Engineer: The target is a PadR N-terminal domain-containing transcription regulator from Alphaproteobacteria, with this sequence: MEPNLVQFKKGVLELCVLALLSRTDSYGYDIASRLSDAIDMGEGTIYPLMRRMQKDGLVSTYFVESSSGPPRKYYTLTETGRRSLEAQRTAWVTFTQAVSTILAPVAKGDTPPHAKDRTGTRNAAATTTDTTGHSPLTVQKPFRNTQP

The starting design is a 74-residue minibinder: SRRKRRLRRELIRAFRELKELVDEMPAPEAVKKFLRVIGAQIEAGEQTDTQFELYRMPVEILARLLEEERRRAQ

The predicted pose of the binder on its target:
Amino acid sequence: MEPNLVQFKKGVLELCVLALLSRTDSYGYDIASRLSDAIDMGEGTIYPLMRRMQKDGLVSTYFVESSSGPPRKYYTLTETGRRSLEAQRTAWVTFTQAVSTILAPVAKGDTPPHAKDRTGTRNAAATTTDTTGHSPLTVQKPFRNTQP
Amino acid sequence: SRRKRRLRRELIRAFRELKELVDEMPAPEAVKKFLRVIGAQIEAGEQTDTQFELYRMPVEILARLLEEERRRAQ
């Protein structure tokens, strides 16, 4: 019944790892530590995820010598990993924006009706790029005809 | 893989259900943008299993939220 939640959490975790590695290469303990603090999940989940991400070509690895301990294994994003990050980030951001819009407590339909129109008033233009929906933002009224 | 094929099918089904809701009722532009993003990625066909896992629940959540909004507005 709740396998969907488990799978969703894995997807969120992958997205977070991609984002961390997009800022800097890192090694497994560091990744696990930072994500455990942020996403309340066991560190025993991170290493299998990293193996899967490497198998899927999202990351690659290299070793860095340590001063007196064993070498550290670092992860870095591949080009495929960077493209996957951008796709997933875009989907996540648009999802959260959609949720926020639906949950907004403000009275909807409160755009002033106006839209009046008024008169050839043209916004800058592009109004601002509004390619925009032509919606007359600024709620500014139809502006004067004489434009500067 | 067979798991990837199943995950893809499940996402596409959820996507179609959300799209039908958006076609049947007024929906926020932000929801329409999310649909376009997901649809473009499905069309591109480059997702990993984890991307399908990440996307399905958001699609289902938005469908549920829109249904609740429709009920409340009517």

How does it sit?

Analyst: Every structure and outcome here is a computational prediction, with no assay behind it. The binder lies against the target mainly through its second and third helices. On helix 2, F34 rests on target T94 and F95. On helix 3, L54 nestles among target F8, G11, V12, Q88 and W92, while I61, L62, L65 and L66 follow a nonpolar strip from target F95 to I102.

Engineer: We call the best design so far the template, and each step mutates it. What does T50R/Q51F/Y55K/R72Q do?

Analyst: Early in helix 3, T50 hydrogen-bonds to target E14 and R52, and Q51 and Y55 lean on target Q88. R72 has no lasting partner. The variant comes out far behind in the prediction and cannot be placed reliably. Longer, charged side chains at 50 and 55 may fit poorly, but no single mutation can be blamed.

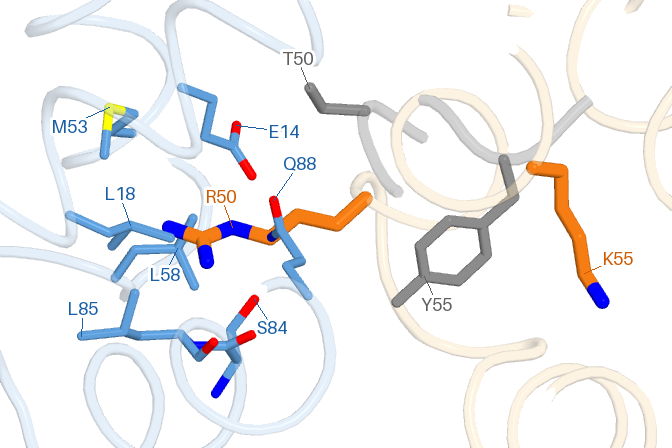
T50R and Y55K laid onto the template's pose near target E14, L58 and Q88, with old side chains gray, new ones orange and target residues blue. Throughout, dashed lines are the polar contacts of just the one model drawn; the text counts only contacts that most of the models share.

Engineer: What about Q41W/R72W?

Analyst: Q41, on helix 2, hydrogen-bonds to the backbone of target A87, while R72 is unengaged. This design ranks lower. W41 lies against target A87 and Q88 without that bond, and W72 finds no partner. Helix 3 gains some contacts, but L54 loses target V12 and Q88, suggesting that the bulky ring disturbs nearby packing.

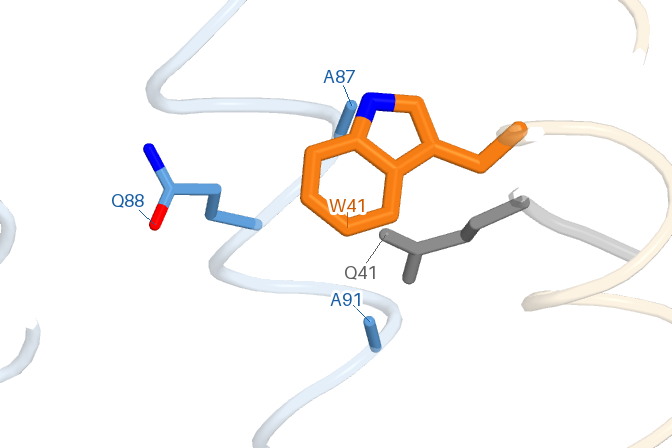
Q41W beside target A87, Q88 and A91.

Engineer: How does Q41R/E53F/M57S/L65M fare?

Analyst: Besides Q41 with its backbone bond, this replaces E53 against target Q7, M57 against target N4, L5 and F8, and L65 against target I102. The modelled interaction gets much weaker, with no dependable pose. Shrinking M57 to serine could strip away nonpolar packing, though the other mutations may contribute.

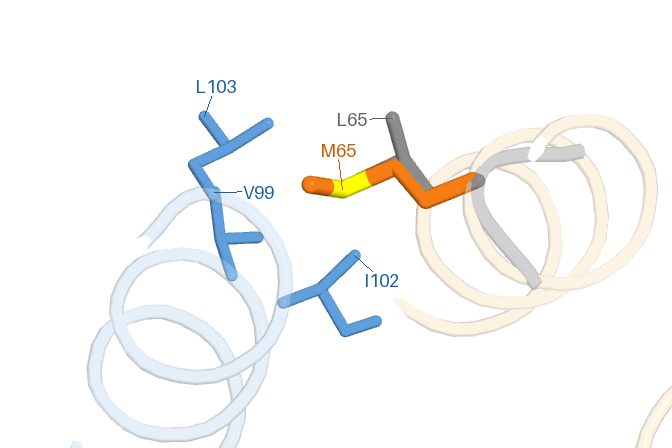
L65M laid onto the template's pose near target V99, I102 and L103.

Engineer: And F34Y/L66M?

Analyst: F34 covers target T94 and F95, and L66 meets target I102. The ranking is about level, so the template stays. Y34 keeps both partners, while M66 only grazes target I102. The site around binder position 34 seems to tolerate a hydroxyl on the ring.

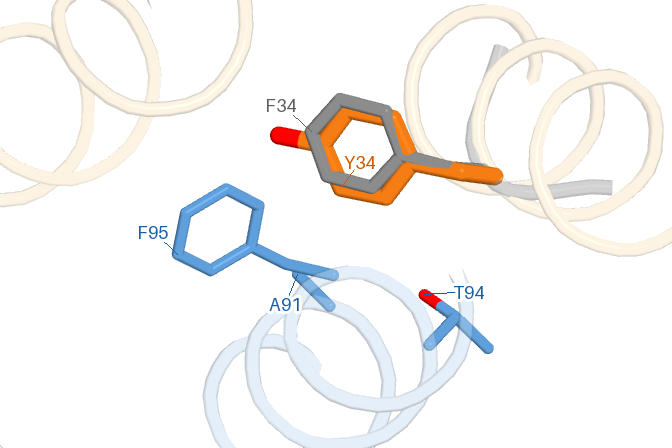
F34Y beside target A91, T94 and F95.

Engineer: What happens with A30K/T48E/R56E/E60Y?

Analyst: A30 on helix 2 sits against target A98, and loop residue T48 against target L58. R56 hydrogen-bonds to target N4, which E60 brushes. The design ranks far lower, and its placement is too uncertain to read contacts. One possibility is that charged side chains at 30 and 48 suit their nonpolar neighbours badly.

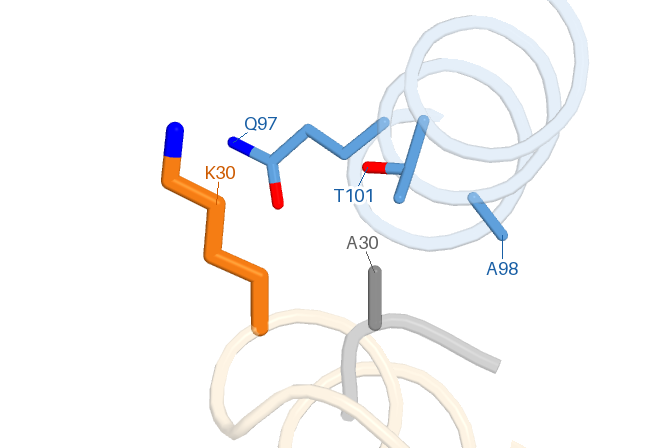
A30K laid onto the template's pose near target Q97, A98 and T101.

Engineer: Where does L54Q/Y55F land?

Analyst: L54 occupies the patch around target F8, V12 and W92, and Y55 touches target Q88 and A91. The pair comes out behind in the prediction. Q54 hydrogen-bonds to target Q88 and the backbone of target G11 but leaves those three nonpolar residues, and F55 keeps only target A91. Binder Q41 and T50 also lose hydrogen bonds. The new polar contacts apparently fail to repay these losses.

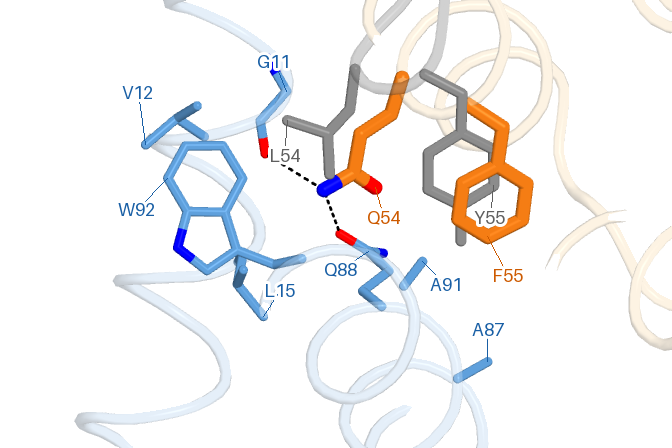
L54Q and Y55F near target G11, V12, Q88, A91 and W92.

Engineer: What of L7I/K33E/F34N/E60K?

Analyst: L7, on helix 1, skims target Q7, as E60 does target N4. K33 and F34 share target T94, with F34 also on target F95. The modelled interaction weakens sharply, leaving no trustworthy pose. Exchanging an aromatic ring for a small amide at 34 is a plausible cause, though it is not isolated.

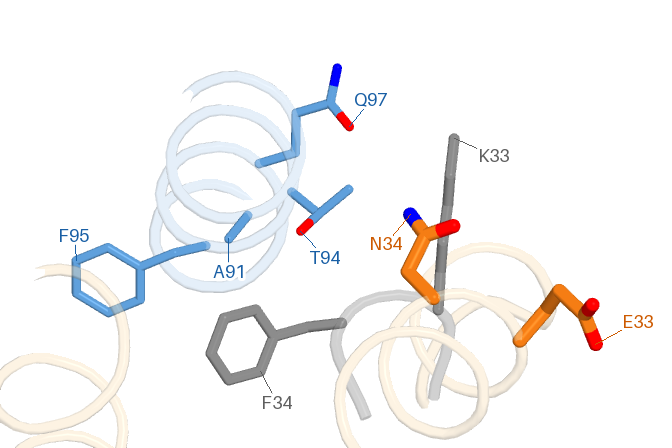
F34N and K33E laid onto the template's pose near target T94, F95 and Q97.

Engineer: How about L54F/Y55L?

Analyst: L54 again starts among target F8, G11, V12, Q88 and W92, with Y55 on target Q88 and A91. This pair comes out ahead in the prediction and becomes the template. F54 contacts target F8, G11, V12 and W92, while L55 hardly reaches target A91. Binder Q51 takes over from T50 in hydrogen-bonding to target E14. A glycine leaves room on a helix surface, so a ring may fit well over target G11 and its aromatic neighbours, but the two mutations share the credit.

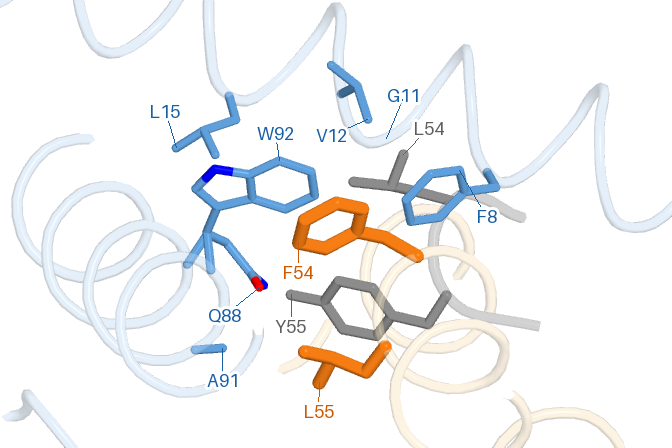
L54F and Y55L near target F8, G11, V12, A91 and W92.

Engineer: What does D49E/Q51M/R56I/P58Q do to that template?

Analyst: All four lie in helix 3. D49 has no regular partner, Q51 hydrogen-bonds to target E14 and S84, R56 bonds to target N4, and P58 touches target F8 and F95. The modelled interaction gets stronger, and all four mutations join the template. M51 rests on target Q88 and Q58 on target F95, while E49 and I56 make no lasting contact. Binder V37, T48 and I61 pick up target A91, L58 and F8, respectively. Removing a proline may let the helix settle better, although this step cannot separate that from the other changes.

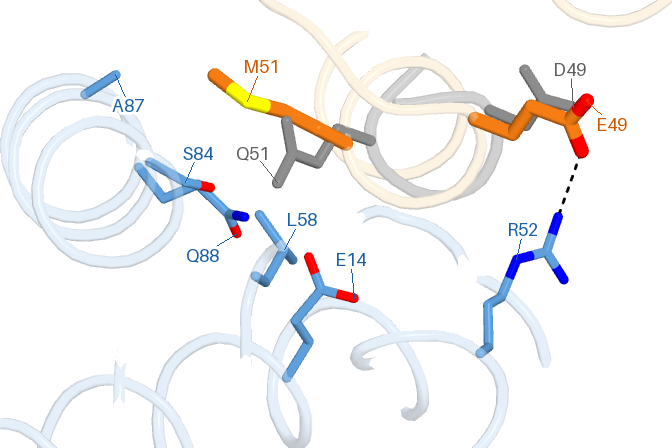
Q51M and D49E near target E14, R52, S84 and Q88.

Engineer: And E53N/M57F/L66E/A73R?

Analyst: E53 meets target Q7, M57 target F8, and L66 target I102, while A73 is free. The variant falls far behind in the prediction, without a reliable pose. A carboxylate beside target I102 is probably unfavorable, and a rigid ring at 57 may fit less readily than flexible methionine.

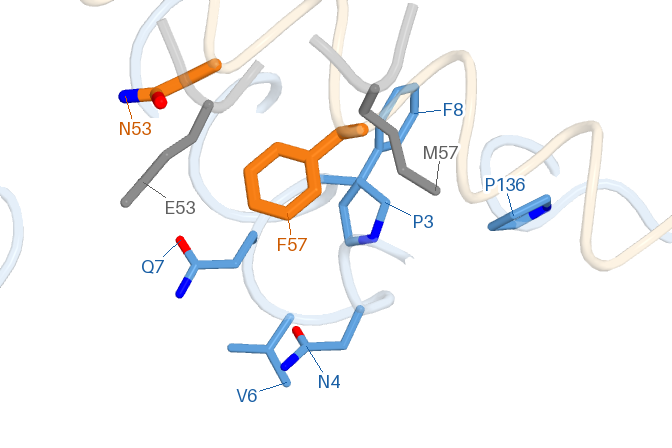
M57F and E53N laid onto the template's pose near target N4, Q7 and F8.

Engineer: What comes of F54L/Q58M?

Analyst: F54 spans target F8, G11, V12 and W92, and Q58 touches target F95. The design ranks lower. The binder shifts, leaving L54 without a steady partner and taking I61 off target F8, though M58 still meets target F95. This supports a preference for the larger ring at 54, with the caveat that position 58 changes too.

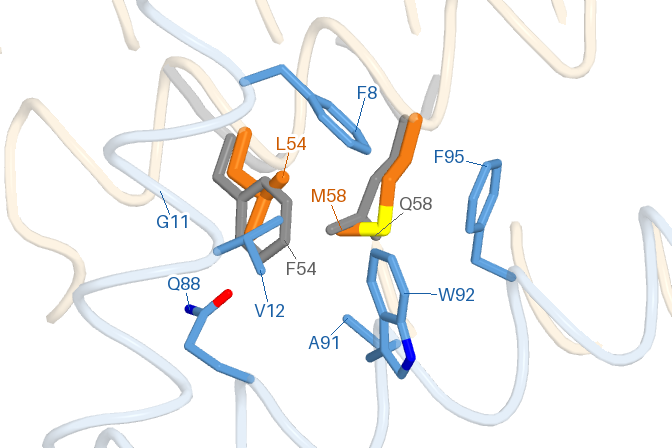
F54L and Q58M near target F8, V12, W92 and F95.

Engineer: How does K33T/E46W/L65V/Q74T compare?

Analyst: K33 lies on target T94, loop residue E46 forms a salt bridge with target R83, and L65 touches target V99 and I102. Terminal Q74 is unengaged. The modelled interaction gets weaker. W46 spreads over target R83, S84 and A87, T33 scarcely reaches target T94, and V65 trades target V99 for L103. The added tryptophan surface may not compensate for the lost charge pair and shortened side chains.

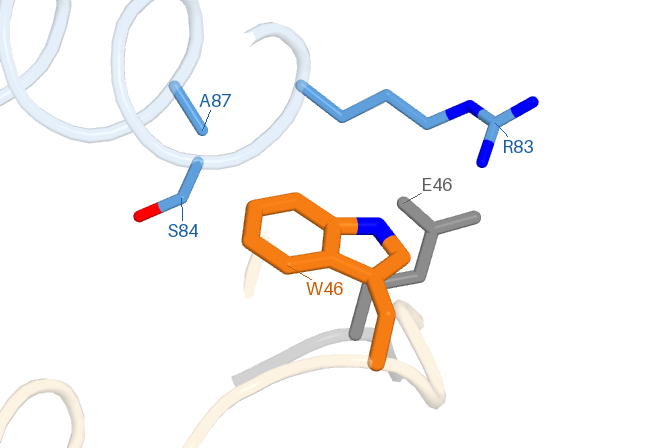
E46W beside target R83, S84 and A87.

Engineer: What about F54A/Q58G/L65M/E69S?

Analyst: F54 covers the patch around target G11, Q58 meets target F95, and L65 and E69 both reach target I102. This ranks far lower. A54 loses its hold, and G58 and S69 keep only glancing contacts, although M65 spans target V99, I102 and L103. Removing so much side-chain surface likely hurts, and glycine may also loosen the helix.

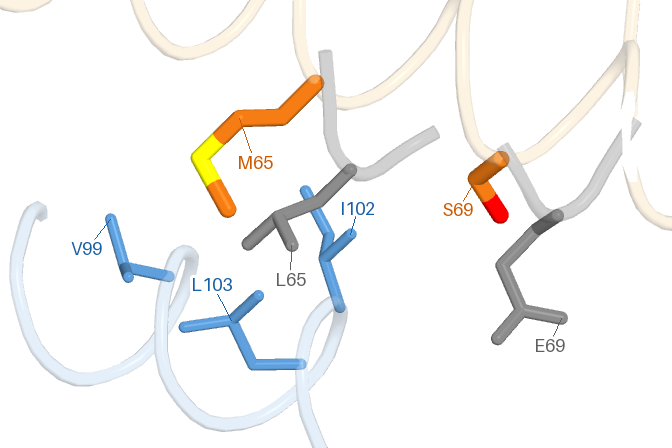
L65M and E69S near target V99, I102 and L103.

Engineer: Where does I38L/E49K/R64H/E69N fall?

Analyst: I38 brushes target A91 and E69 touches target I102, while E49 and R64 lack steady partners. The prediction is essentially a tie, and the template is kept. L38 makes no lasting contact, nor does H64, and N69 just grazes target I102. K49 brings a like charge near target R52 with no evident net cost, perhaps because these positions are peripheral.

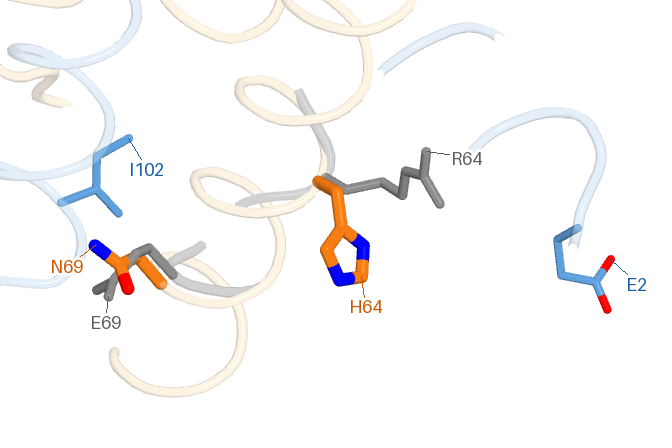
E69N and R64H near target E2 and I102.

Engineer: What does M57G/Q58S give?

Analyst: M57 sits on target F8 and Q58 on target F95. The variant comes out behind in the prediction. The pose moves, G57 has only a faint contact with target F8, and S58 retains target F95. Lost methionine packing and a more flexible helix are both reasonable explanations.

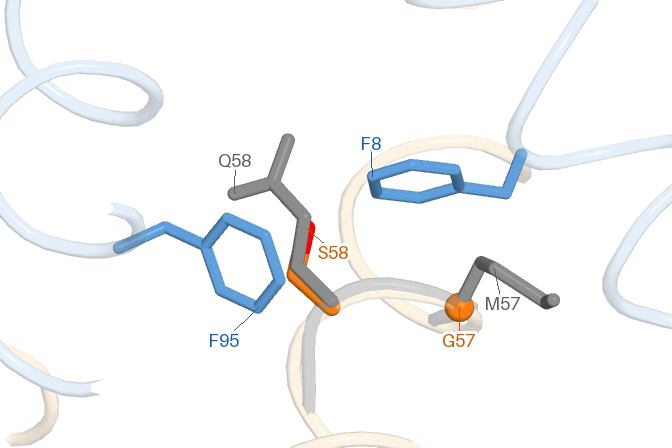
Q58S and M57G near target F8 and F95, with the old binder laid onto the new pose.

Engineer: And R3L/F34L/E60H/R64K?

Analyst: Of these, only F34 consistently engages the target, at T94 and F95. The modelled interaction gets much weaker. Yet L34 keeps both partners and adds target A91, H60 and more faintly K64 reach target M1, and L3 stays free. Binder V31 loses target I102, while A30 gains target Q97. Losing the ring may matter, but the contacts do not explain so large a drop.

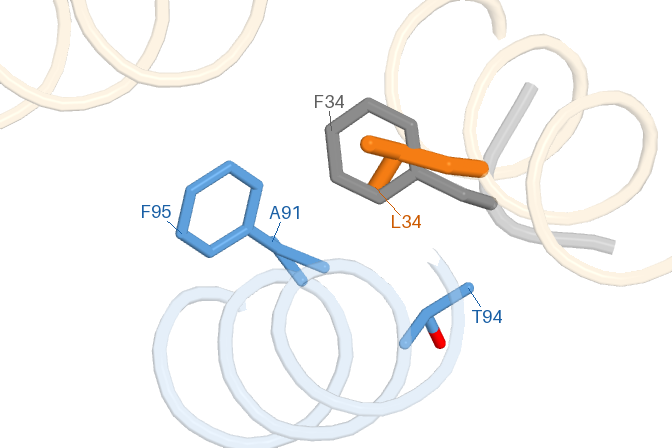
F34L beside target A91, T94 and F95.

Engineer: How does F52M/I56R do?

Analyst: Neither helix 3 residue has a steady target partner. The design ranks about the same, and the template stands. M52 and R56 are equally unengaged, which probably explains the indifference.

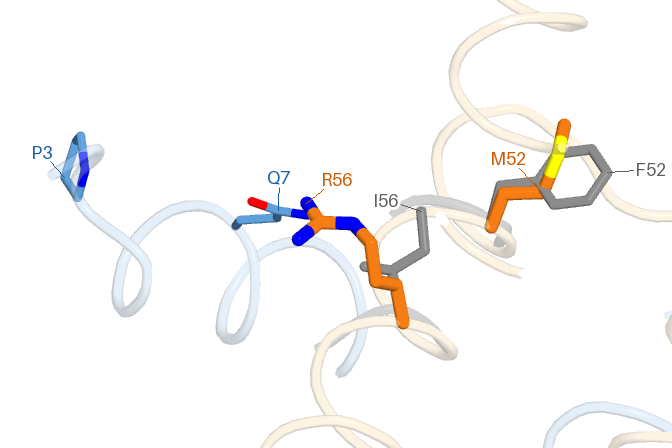
I56R and F52M near target P3 and Q7.

Engineer: Which design is best overall?

Analyst: The template carrying D49E/Q51M/L54F/Y55L/R56I/P58Q ranks higher than the start and has a confidently predicted interface. Its sequence is: SRRKRRLRRELIRAFRELKELVDEMPAPEAVKKFLRVIGAQIEAGEQTETMFEFLIMQVEILARLLEEERRRAQ

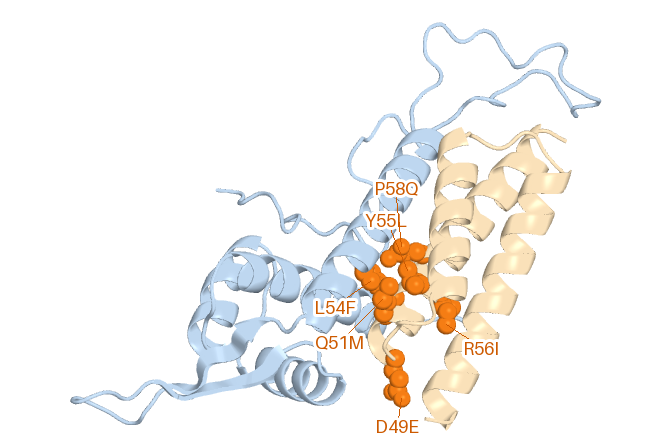
The final complex, with the target pale blue, the binder pale orange and side chains that differ from the start as orange spheres.

Engineer: What does this target want from a binder?

Analyst: The predictions favor two helices covering its nonpolar surface, though mutations always come in groups here, so individual preferences are inferences. They point to phenylalanine at binder position 54, against target F8, G11, V12 and W92, and phenylalanine or tyrosine at 34, against target T94 and F95. They also favor keeping M57 on target F8, and nonpolar side chains at 61, 62, 65 and 66 along target F95, V99 and I102. At 58, helix-compatible glutamine appears suitable.

Around that core, the favored design keeps a small A30 against target A98 and specific polar links: Q41 to the backbone of target A87, E46 to target R83, and T50 to target R52. Binder positions 49, 52 and 56 seem more permissive in that design. The predictions argue against shrinking the core side chains or making them polar, putting glycine into helix 3, placing charges against nonpolar target residues, and trading the polar links for bulk alone.